Tuning a nanobody against a Paenibacillaceae protein

The starting design is a 119-residue nanobody, modelled against the strands and a neighbouring helix of a putative pyridoxamine 5'-phosphate oxidase domain-containing protein from Paenibacillaceae. All structures and changes in binding here are computed, not measured.

The target, possibly a single domain: MQPYPDELLHFLQRSVPIFIHLAAARPGQIPFSCRGYGFRMESERDVCWIYILRSQWLRMNGAMGARGELAALLTSGIDNESYQLKGELTEYRTMTKEDREALEHQRRMTSIHTPNLVPLLNVSHADCLAVGFRLRAVYVQTPGPGAGSLMAERRLSD

The starting nanobody: QLQLVESGGGLVQPGGSLRLSCEASGFSISTWTVGWYRQAPGKQRELVAFILDDGSTGYADSVKGRFTISRDNAKNTVYLQMNSLRPEDTAIYYCAANNSKRGDPNTYWGKGTPVTVSS

Folding the sequences together gives this model.
């Protein structure tokens, strides 16, 4: 497995609110997008986790192509440091303790840094689904000259 | 070997019922997420029903109220009860399962069972 880019790992370790949007589109089809409520990386199994409302899952899954293609935009609520993660669905399940902690961490960061946005995270973990994907590419989306540039691309597993 | 085998498909008239089975072998299905997908000729595969690792379920709008997914741990089997069938339900139906809590990121697919709804 190729390692994750250091810049992305540093970003995910920042004590800031990270706002998340998940999107998918089949070629020639109207895309679907929804809000994510937390993010967690499980490096040992090469899986990234995003938490969405269960009510959105059938539509999100239906918007994915044959390989489960999806994109996630992660944006710092403090300074707009941003990355687009592109990947392929691996699995979906209920939230574990670690997943709930990741969501609660985002609630805490939002209450500290952007408290008027706390209502955006007013979801029950029981209403959420953990969506797992394998990361294939990372793009810089931080506003500035480098926005849209490819940071890293990962090959499919042998 | 980890396998999923679907059965119960066939030819049925509109308004009829079928029960599909997805039997797991080589592992216990009891805490796995299982989805029923279907693929009509010339269309992409779509998820129509799922049962999560905690037993909670979800349904596509096109089948809600007509299809019921369930799990029988004693038989290591997930079922899809399909009632009030319509011609547009005609497809090959596949089950797929994953259990990331065991550290296995793979999704396992059955080979499919055909369903034809025709007058």
């Amino acid at each position: 497995m190729q390692p994750y880019p250091d810049e992305l790992l540093h970003f995910l370790q920042r004590s800031v609110p990270i706002f998340i949007h998940l999107a998918a589109a089949r070629p020639g089809q109207i895309p679907f997008s929804c809000r994510g409520y937390g993010f967690r990386m499980e490096s040992e199994r090469d899986v990234c986790w995003i938490y969405i409302l269960r009510s959105q899952w059938l539509r999100m899954n239906g918007a994915m192509g044959a390989r489960g293609e999806l994109a996630a935009l992660l944006t710092s609520g403090i300074d707009n440091e941003s990355y687009q993660l592109k990947g392929e669905l691996t699995e979906y399940r209920t939230m574990t303790k670690e997943d709930r902690e990741a969501l609660e961490h985002q609630r805490r960061m939002t209450s500290i840094h952007t408290p008027n946005l706390v209502p955006l995270l007013n979801v029950s973990h029981a209403d959420c689904l953990a969506v797992g994907f394998r990361l294939r590419a990372v793009y810089v989306q931080t506003p500035g000259p480098g926005a849209g540039s490819l940071m890293a691309e990962r090959r499919l597993s042998d | 070997q980890l396998q999923l085998v679907e059965s119960g498909g066939g030819l049925v008239q509109p308004g009829g019922s079928l029960r599909l089975s997805c039997e797991a072998s080589g592992f216990s299905i009891s805490t796995w997420t299982v989805g029923w997908y279907r693929q009509a000729p010339g269309k992409q595969r779509e998820l129509v029903a799922f049962i999560l690792d905690d037993g909670s379920t979800g349904y596509a709008d096109s089948v809600k109220g007509r299809f019921t997914i369930s799990r029988d741990n004693a038989k290591n089997t997930v079922y899809l009860q399909m009632n009030s069938l319509r011609p547009e339900d005609t497809a090959i139906y596949y089950c797929a399962a994953n259990n990331s809590k065991r550290g296995d990121p793979n999704t396992y697919w059955g080979k499919g069972t055909p369903v034809t709804v025709s007058s």

Numbering is sequential along each chain, with no antibody scheme. The binder's T33, F50 and L52 gather around target Y92, while its D53 hydrogen-bonds to target T94. Framework residues L47 and A60 lean on the helix at target L58, and the third binding loop, CDR3, reaches target W49, E91 and R93.

What does G35S/G103Y do to this design? Predicted binding is improved, and both substitutions carry forward. In CDR1, serine adds a hydroxyl that hydrogen-bonds to target Y92, which glycine only grazed. The CDR3 tyrosine merely brushes target E44 and R45. Binder Y37, N98 and R102 also gain hydrogen bonds, so the benefit may be spread across the interface.

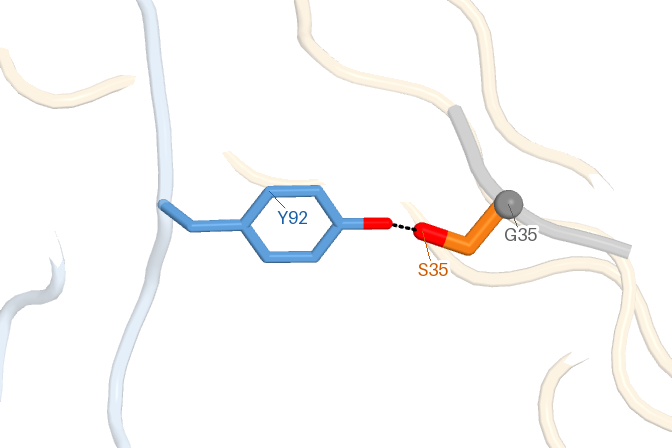
G35S beside target Y92, with the old side chain gray, the new one orange and target residues blue. The close-ups each come from a single predicted structure, whose polar contacts are dashed; the description keeps to bonds found in a majority of the models.

How does R102L/Y103R fare on top of that? It is superior by the score and becomes the best design so far. Position 102 bonds to target R45 through its backbone, which leucine can do just as arginine did, and position 103 stays peripheral. Binder P105 now rests against target R45. Removing a positive charge at 102, near that arginine, might help, though another arrives next door.

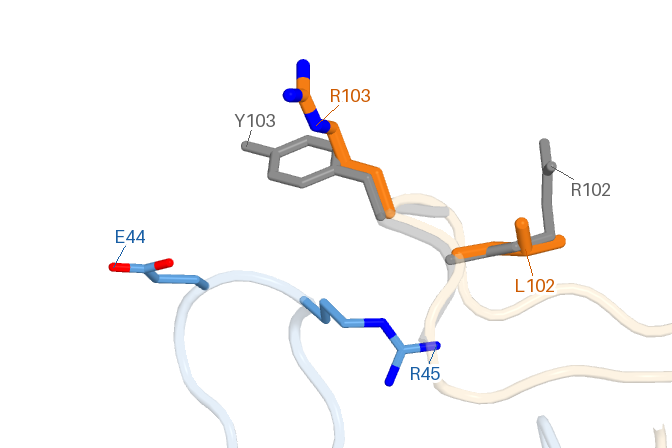
R102L/Y103R with target E44 and R45.

And P105W/N106E, further along CDR3? Predicted binding is greatly reduced, and the pair is dropped. Proline lay against target R45 and V47, whereas tryptophan meets T90 and R134 instead. Glutamate loses the light touch that asparagine had on those last two. Proline's rigid ring may help shape the loop, though either substitution could be responsible.

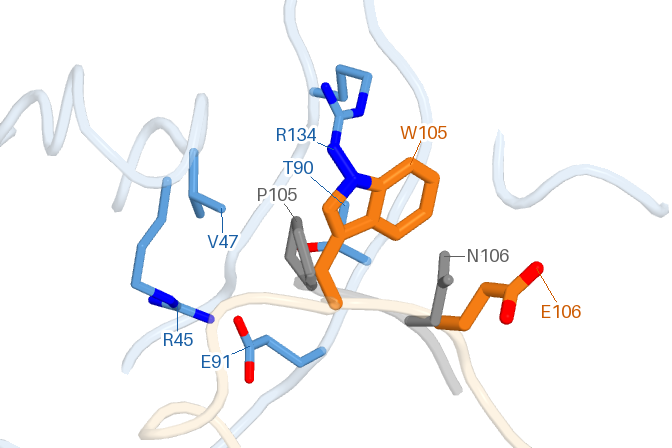
P105W/N106E among target R45, V47, T90, E91 and R134.

What about two aromatic rings, N98F/T107F? This variant is far inferior by the score. Binder N98 and T107 hydrogen-bonded to the target's backbone at Y92 and T90, respectively. F98 lies against target T90 and E91 without such a bond, and F107 finds no lasting partner. Exposed strand backbone offers polar groups that a phenyl ring cannot satisfy, which plausibly explains the loss.

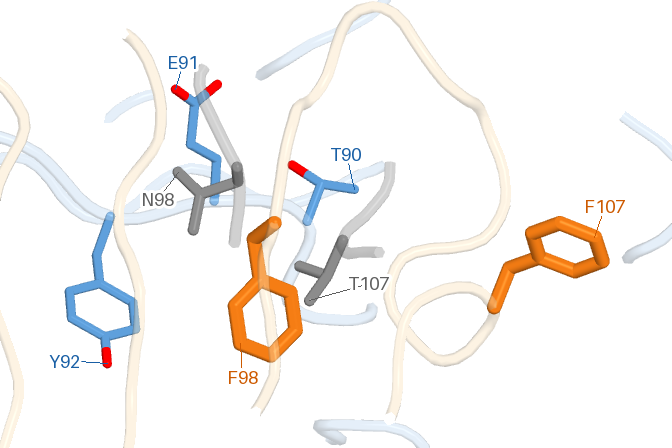
N98F/T107F along target T90, E91 and Y92.

Where does N98M/L102E/R103Q land? Far below the best design so far in predicted binding. Methionine contacts target E91 and Y92 but lacks asparagine's hydrogen bond. E102 keeps the backbone bond to target R45, while Q103 makes no stable contact. As in the previous round, binder S100 and P105 lose contacts too, suggesting a disturbance across the loop.

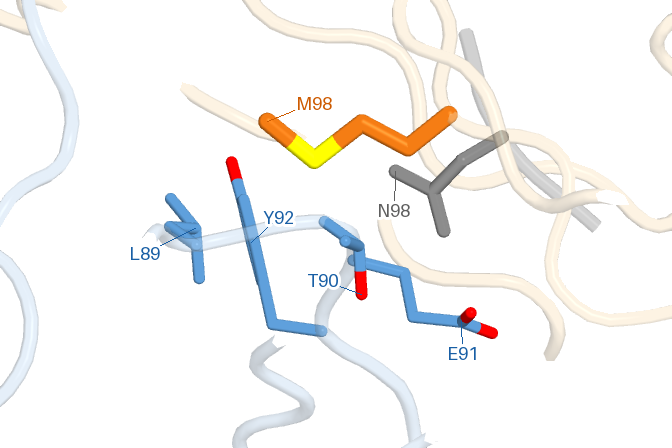
N98M with target L89, T90, E91 and Y92.

What comes of F50Y/P105K? Predicted binding is reduced. In CDR2, tyrosine sits against target W57, L58 and Y92 as phenylalanine did, with no new bond from its hydroxyl. Lysine gives up proline's contacts with target R45 and V47. That makes it the likelier cause, since a flexible, positive side chain seems a poor match for a patch bordered by arginines.

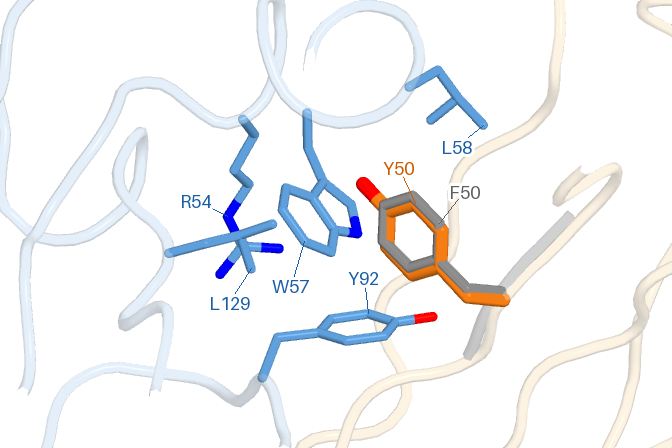
F50Y among target R54, W57, L58, Y92 and L129.

How does S35G/N106R/T107Q compare? Predicted binding is improved, and this becomes the best design so far. Q107 pairs backbone to backbone with target T90, as neighbouring strands do, while R106, like the asparagine before it, only skims the surface. Binder P105 gains contact with target T90 and a backbone hydrogen bond to R134. Returning to G35 sacrifices serine's bond to target Y92, so a better-seated CDR3 may outweigh that loss.

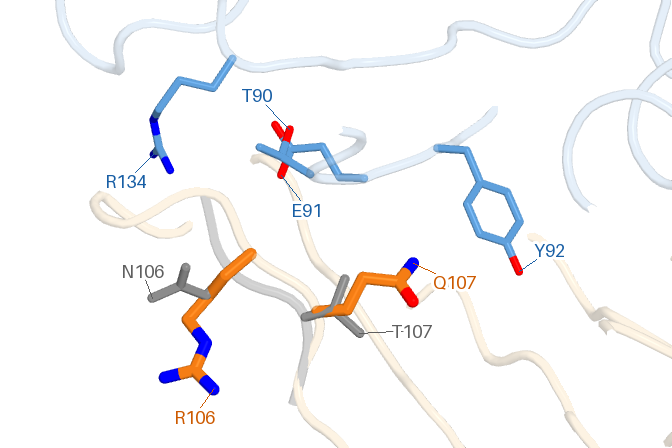
N106R/T107Q near target T90, E91, Y92 and R134.

What happens when S100T/L102D is added? The result is inferior by the score and is set aside. Both positions keep their backbone bonds to target R45. Threonine still touches target W49 and now presses on E91 and R93, but serine's hydrogen bond to R93 is gone. The extra methyl may misalign the hydroxyl, although the new charge at 102 could also contribute.

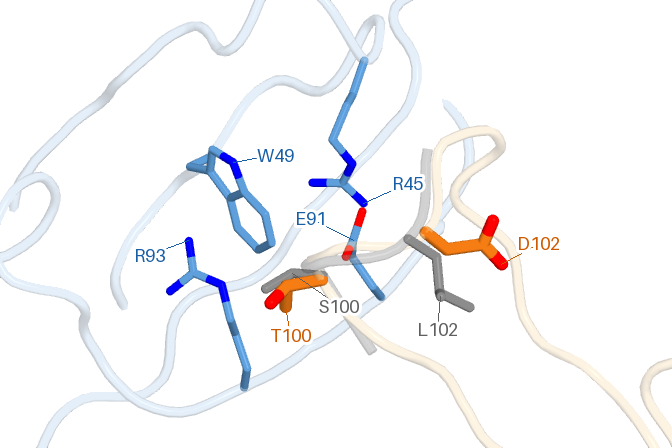
S100T/L102D with target R45, W49, E91 and R93.

Does N98W/D104Q change the picture? Predicted binding is sharply reduced. Tryptophan retains a hydrogen bond to the backbone of target Y92, while glutamine loses aspartate's glancing contacts with target R45 and R134. Binder P105 lets go of target T90 and R134, and binder Y37 of target N61. A bond at 98 is apparently not enough: the ring's bulk, or the lost charge at 104, may unsettle the fit.

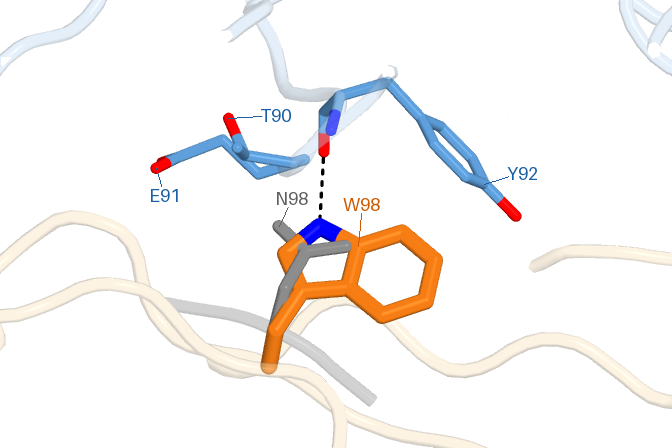
N98W beside target T90, E91 and Y92.

What is the effect of L52D/R106N? The variant is far inferior by the score. It cannot be placed reliably on the target, so its contacts are unknown. Binder L52 had nestled against target Y92 and T94, whereas R106 was marginal. The cost of burying a charge in place of leucine is a reasonable suspect.

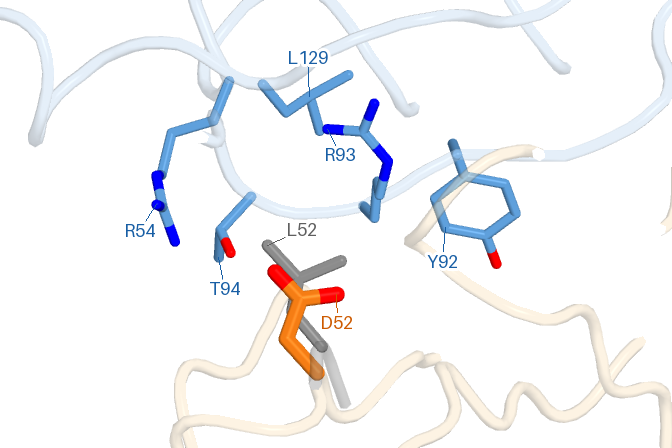
L52D overlaid on the earlier design's pose, with target R54, Y92, R93, T94 and L129.

How about N98V/R106M? Predicted binding is greatly reduced. Valine still touches target E91, but its side chain cannot hydrogen-bond to Y92, and methionine loses arginine's faint contacts. Binder P105 again parts from target T90 and R134. Since valine is small, excess bulk cannot be the whole explanation for the variants at 98, and polarity probably matters too.

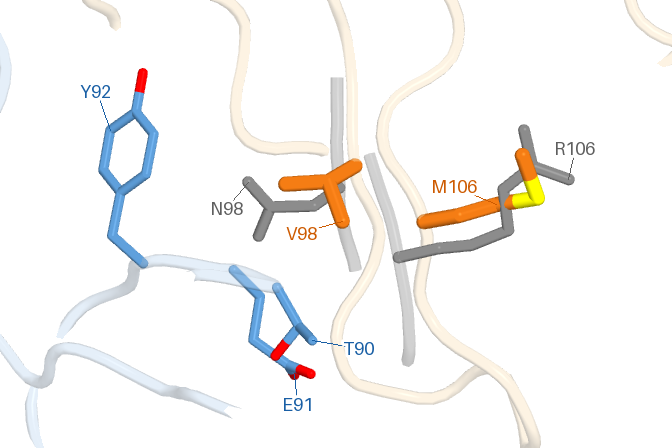
N98V/R106M along target T90, E91 and Y92.

What does S100F/P105L bring? A large reduction in predicted binding. Phenylalanine lies against target R93 where serine hydrogen-bonded to it, and contact with W49 disappears. Leucine touches the same target R45, V47 and T90 as proline but loses the backbone bond to R134. Binder Q107 also unpairs from target T90. Hydrophobic contact seems a poor replacement for these polar links.

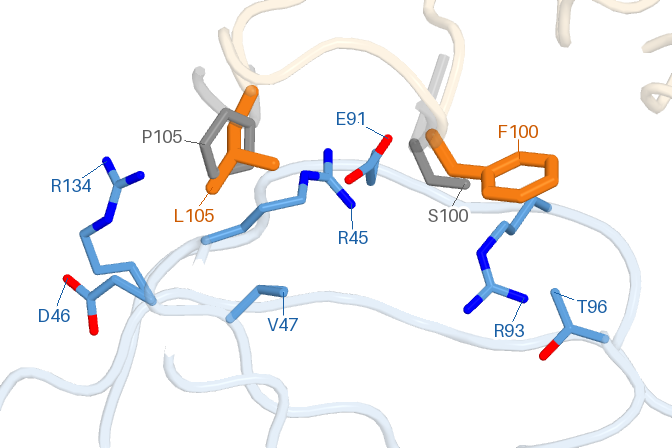
S100F/P105L amid target R45, V47, E91, R93 and R134.

Where does S28T/N98F rank? It is far inferior by the score. Position 28, in CDR1, makes no lasting contact with either side chain, which points toward N98F. The ring rests on target E91 and Y92 without asparagine's hydrogen bond, and binder P105 and Q107 lose their backbone bonds as well.

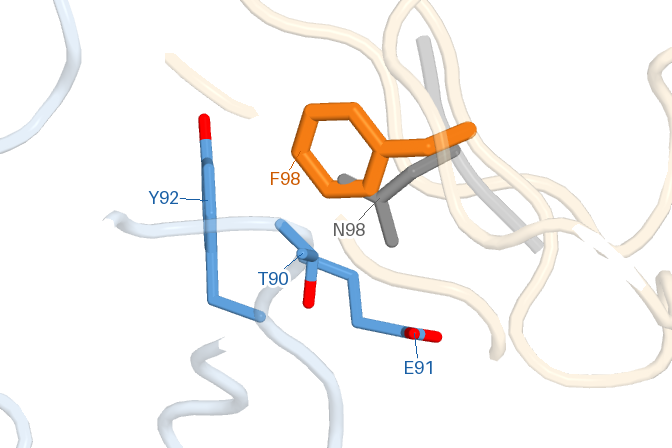
N98F with target T90, E91 and Y92.

And S28T/G58D/Q107I? Predicted binding is essentially unchanged, so the best design so far stays. T28 remains out of contact. In CDR2, D58 forms a salt bridge with target R54, where glycine only grazed target L58, and binder D104 gains another with target R134. Isoleucine trades the backbone pairing at 107 for packing against target L89 and T90, while binder A60 and P105 lose some packing. Gains and losses may simply cancel.

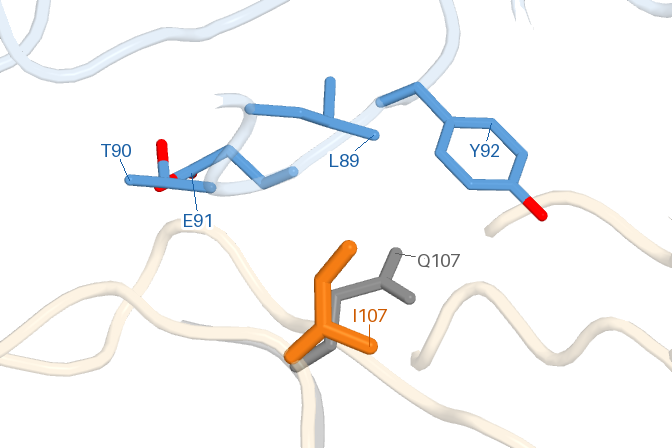
Q107I beside target L89, T90, E91 and Y92.

What follows from G35D/L52I/D53I? Predicted binding is greatly reduced, and no trustworthy pose emerges to explain why. In the earlier structure, binder D53 bonded to both the backbone and side chain of target T94, a role isoleucine's side chain cannot fill. A new charge at 35 or altered branching at 52, both near target Y92, might also hurt.

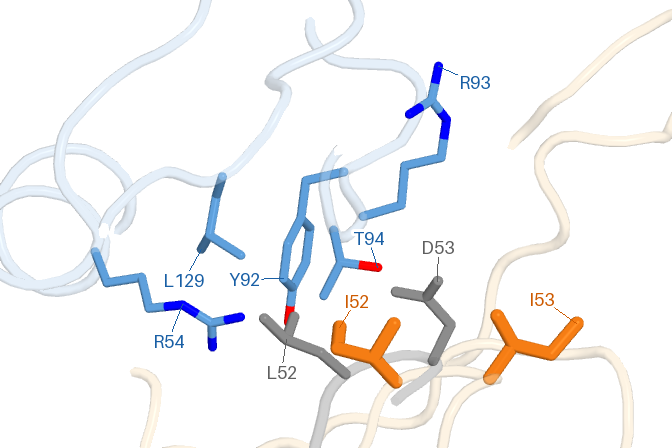
L52I/D53I with target R54, Y92, R93, T94 and L129.

The best design overall comes from the seventh round and differs from the start by R102L/G103R/N106R/T107Q. It is far superior to the start by the score, and its interface is confidently predicted.

Its sequence: QLQLVESGGGLVQPGGSLRLSCEASGFSISTWTVGWYRQAPGKQRELVAFILDDGSTGYADSVKGRFTISRDNAKNTVYLQMNSLRPEDTAIYYCAANNSKLRDPRQYWGKGTPVTVSS

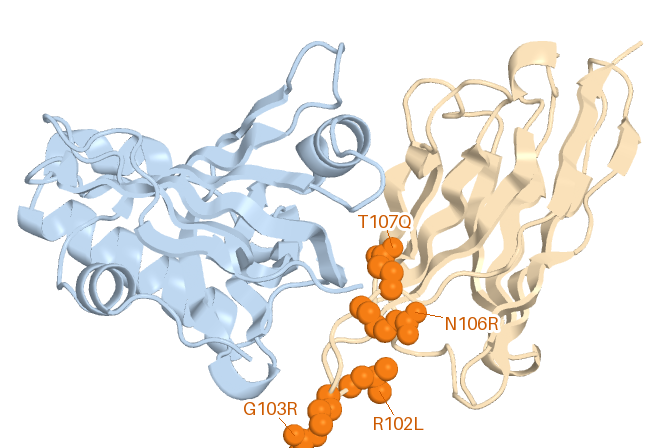
The final complex, with the target pale blue, the binder pale orange and side chains that differ from the start as orange spheres.

For this target, the predictions favor hydrophobic packing beside a row of hydrogen bonds. Binder L47, F50 and L52 supply aliphatic and aromatic surfaces spanning the target's helix and Y92. Polar T33 and D53 bond to target Y92 and T94, while binder Y37, Q44 and S56 bond to target N61, R26 and R54, respectively.

In CDR3, they favor a compact, polar asparagine at 98, a small serine at 100 reaching target R93, and proline at 105 against target R45 and V47. Positions 102 and 107 bond through their backbones and allow some variety. Because the substitutions came in groups, these individual preferences are inferences. The predictions argue against hydrophobic or bulky residues at 98, larger ones at 100, acidic ones at 52 or 102, and replacing P105. Extra packing or salt bridges bring no predicted gain here when the loop's hydrogen bonds are lost in exchange.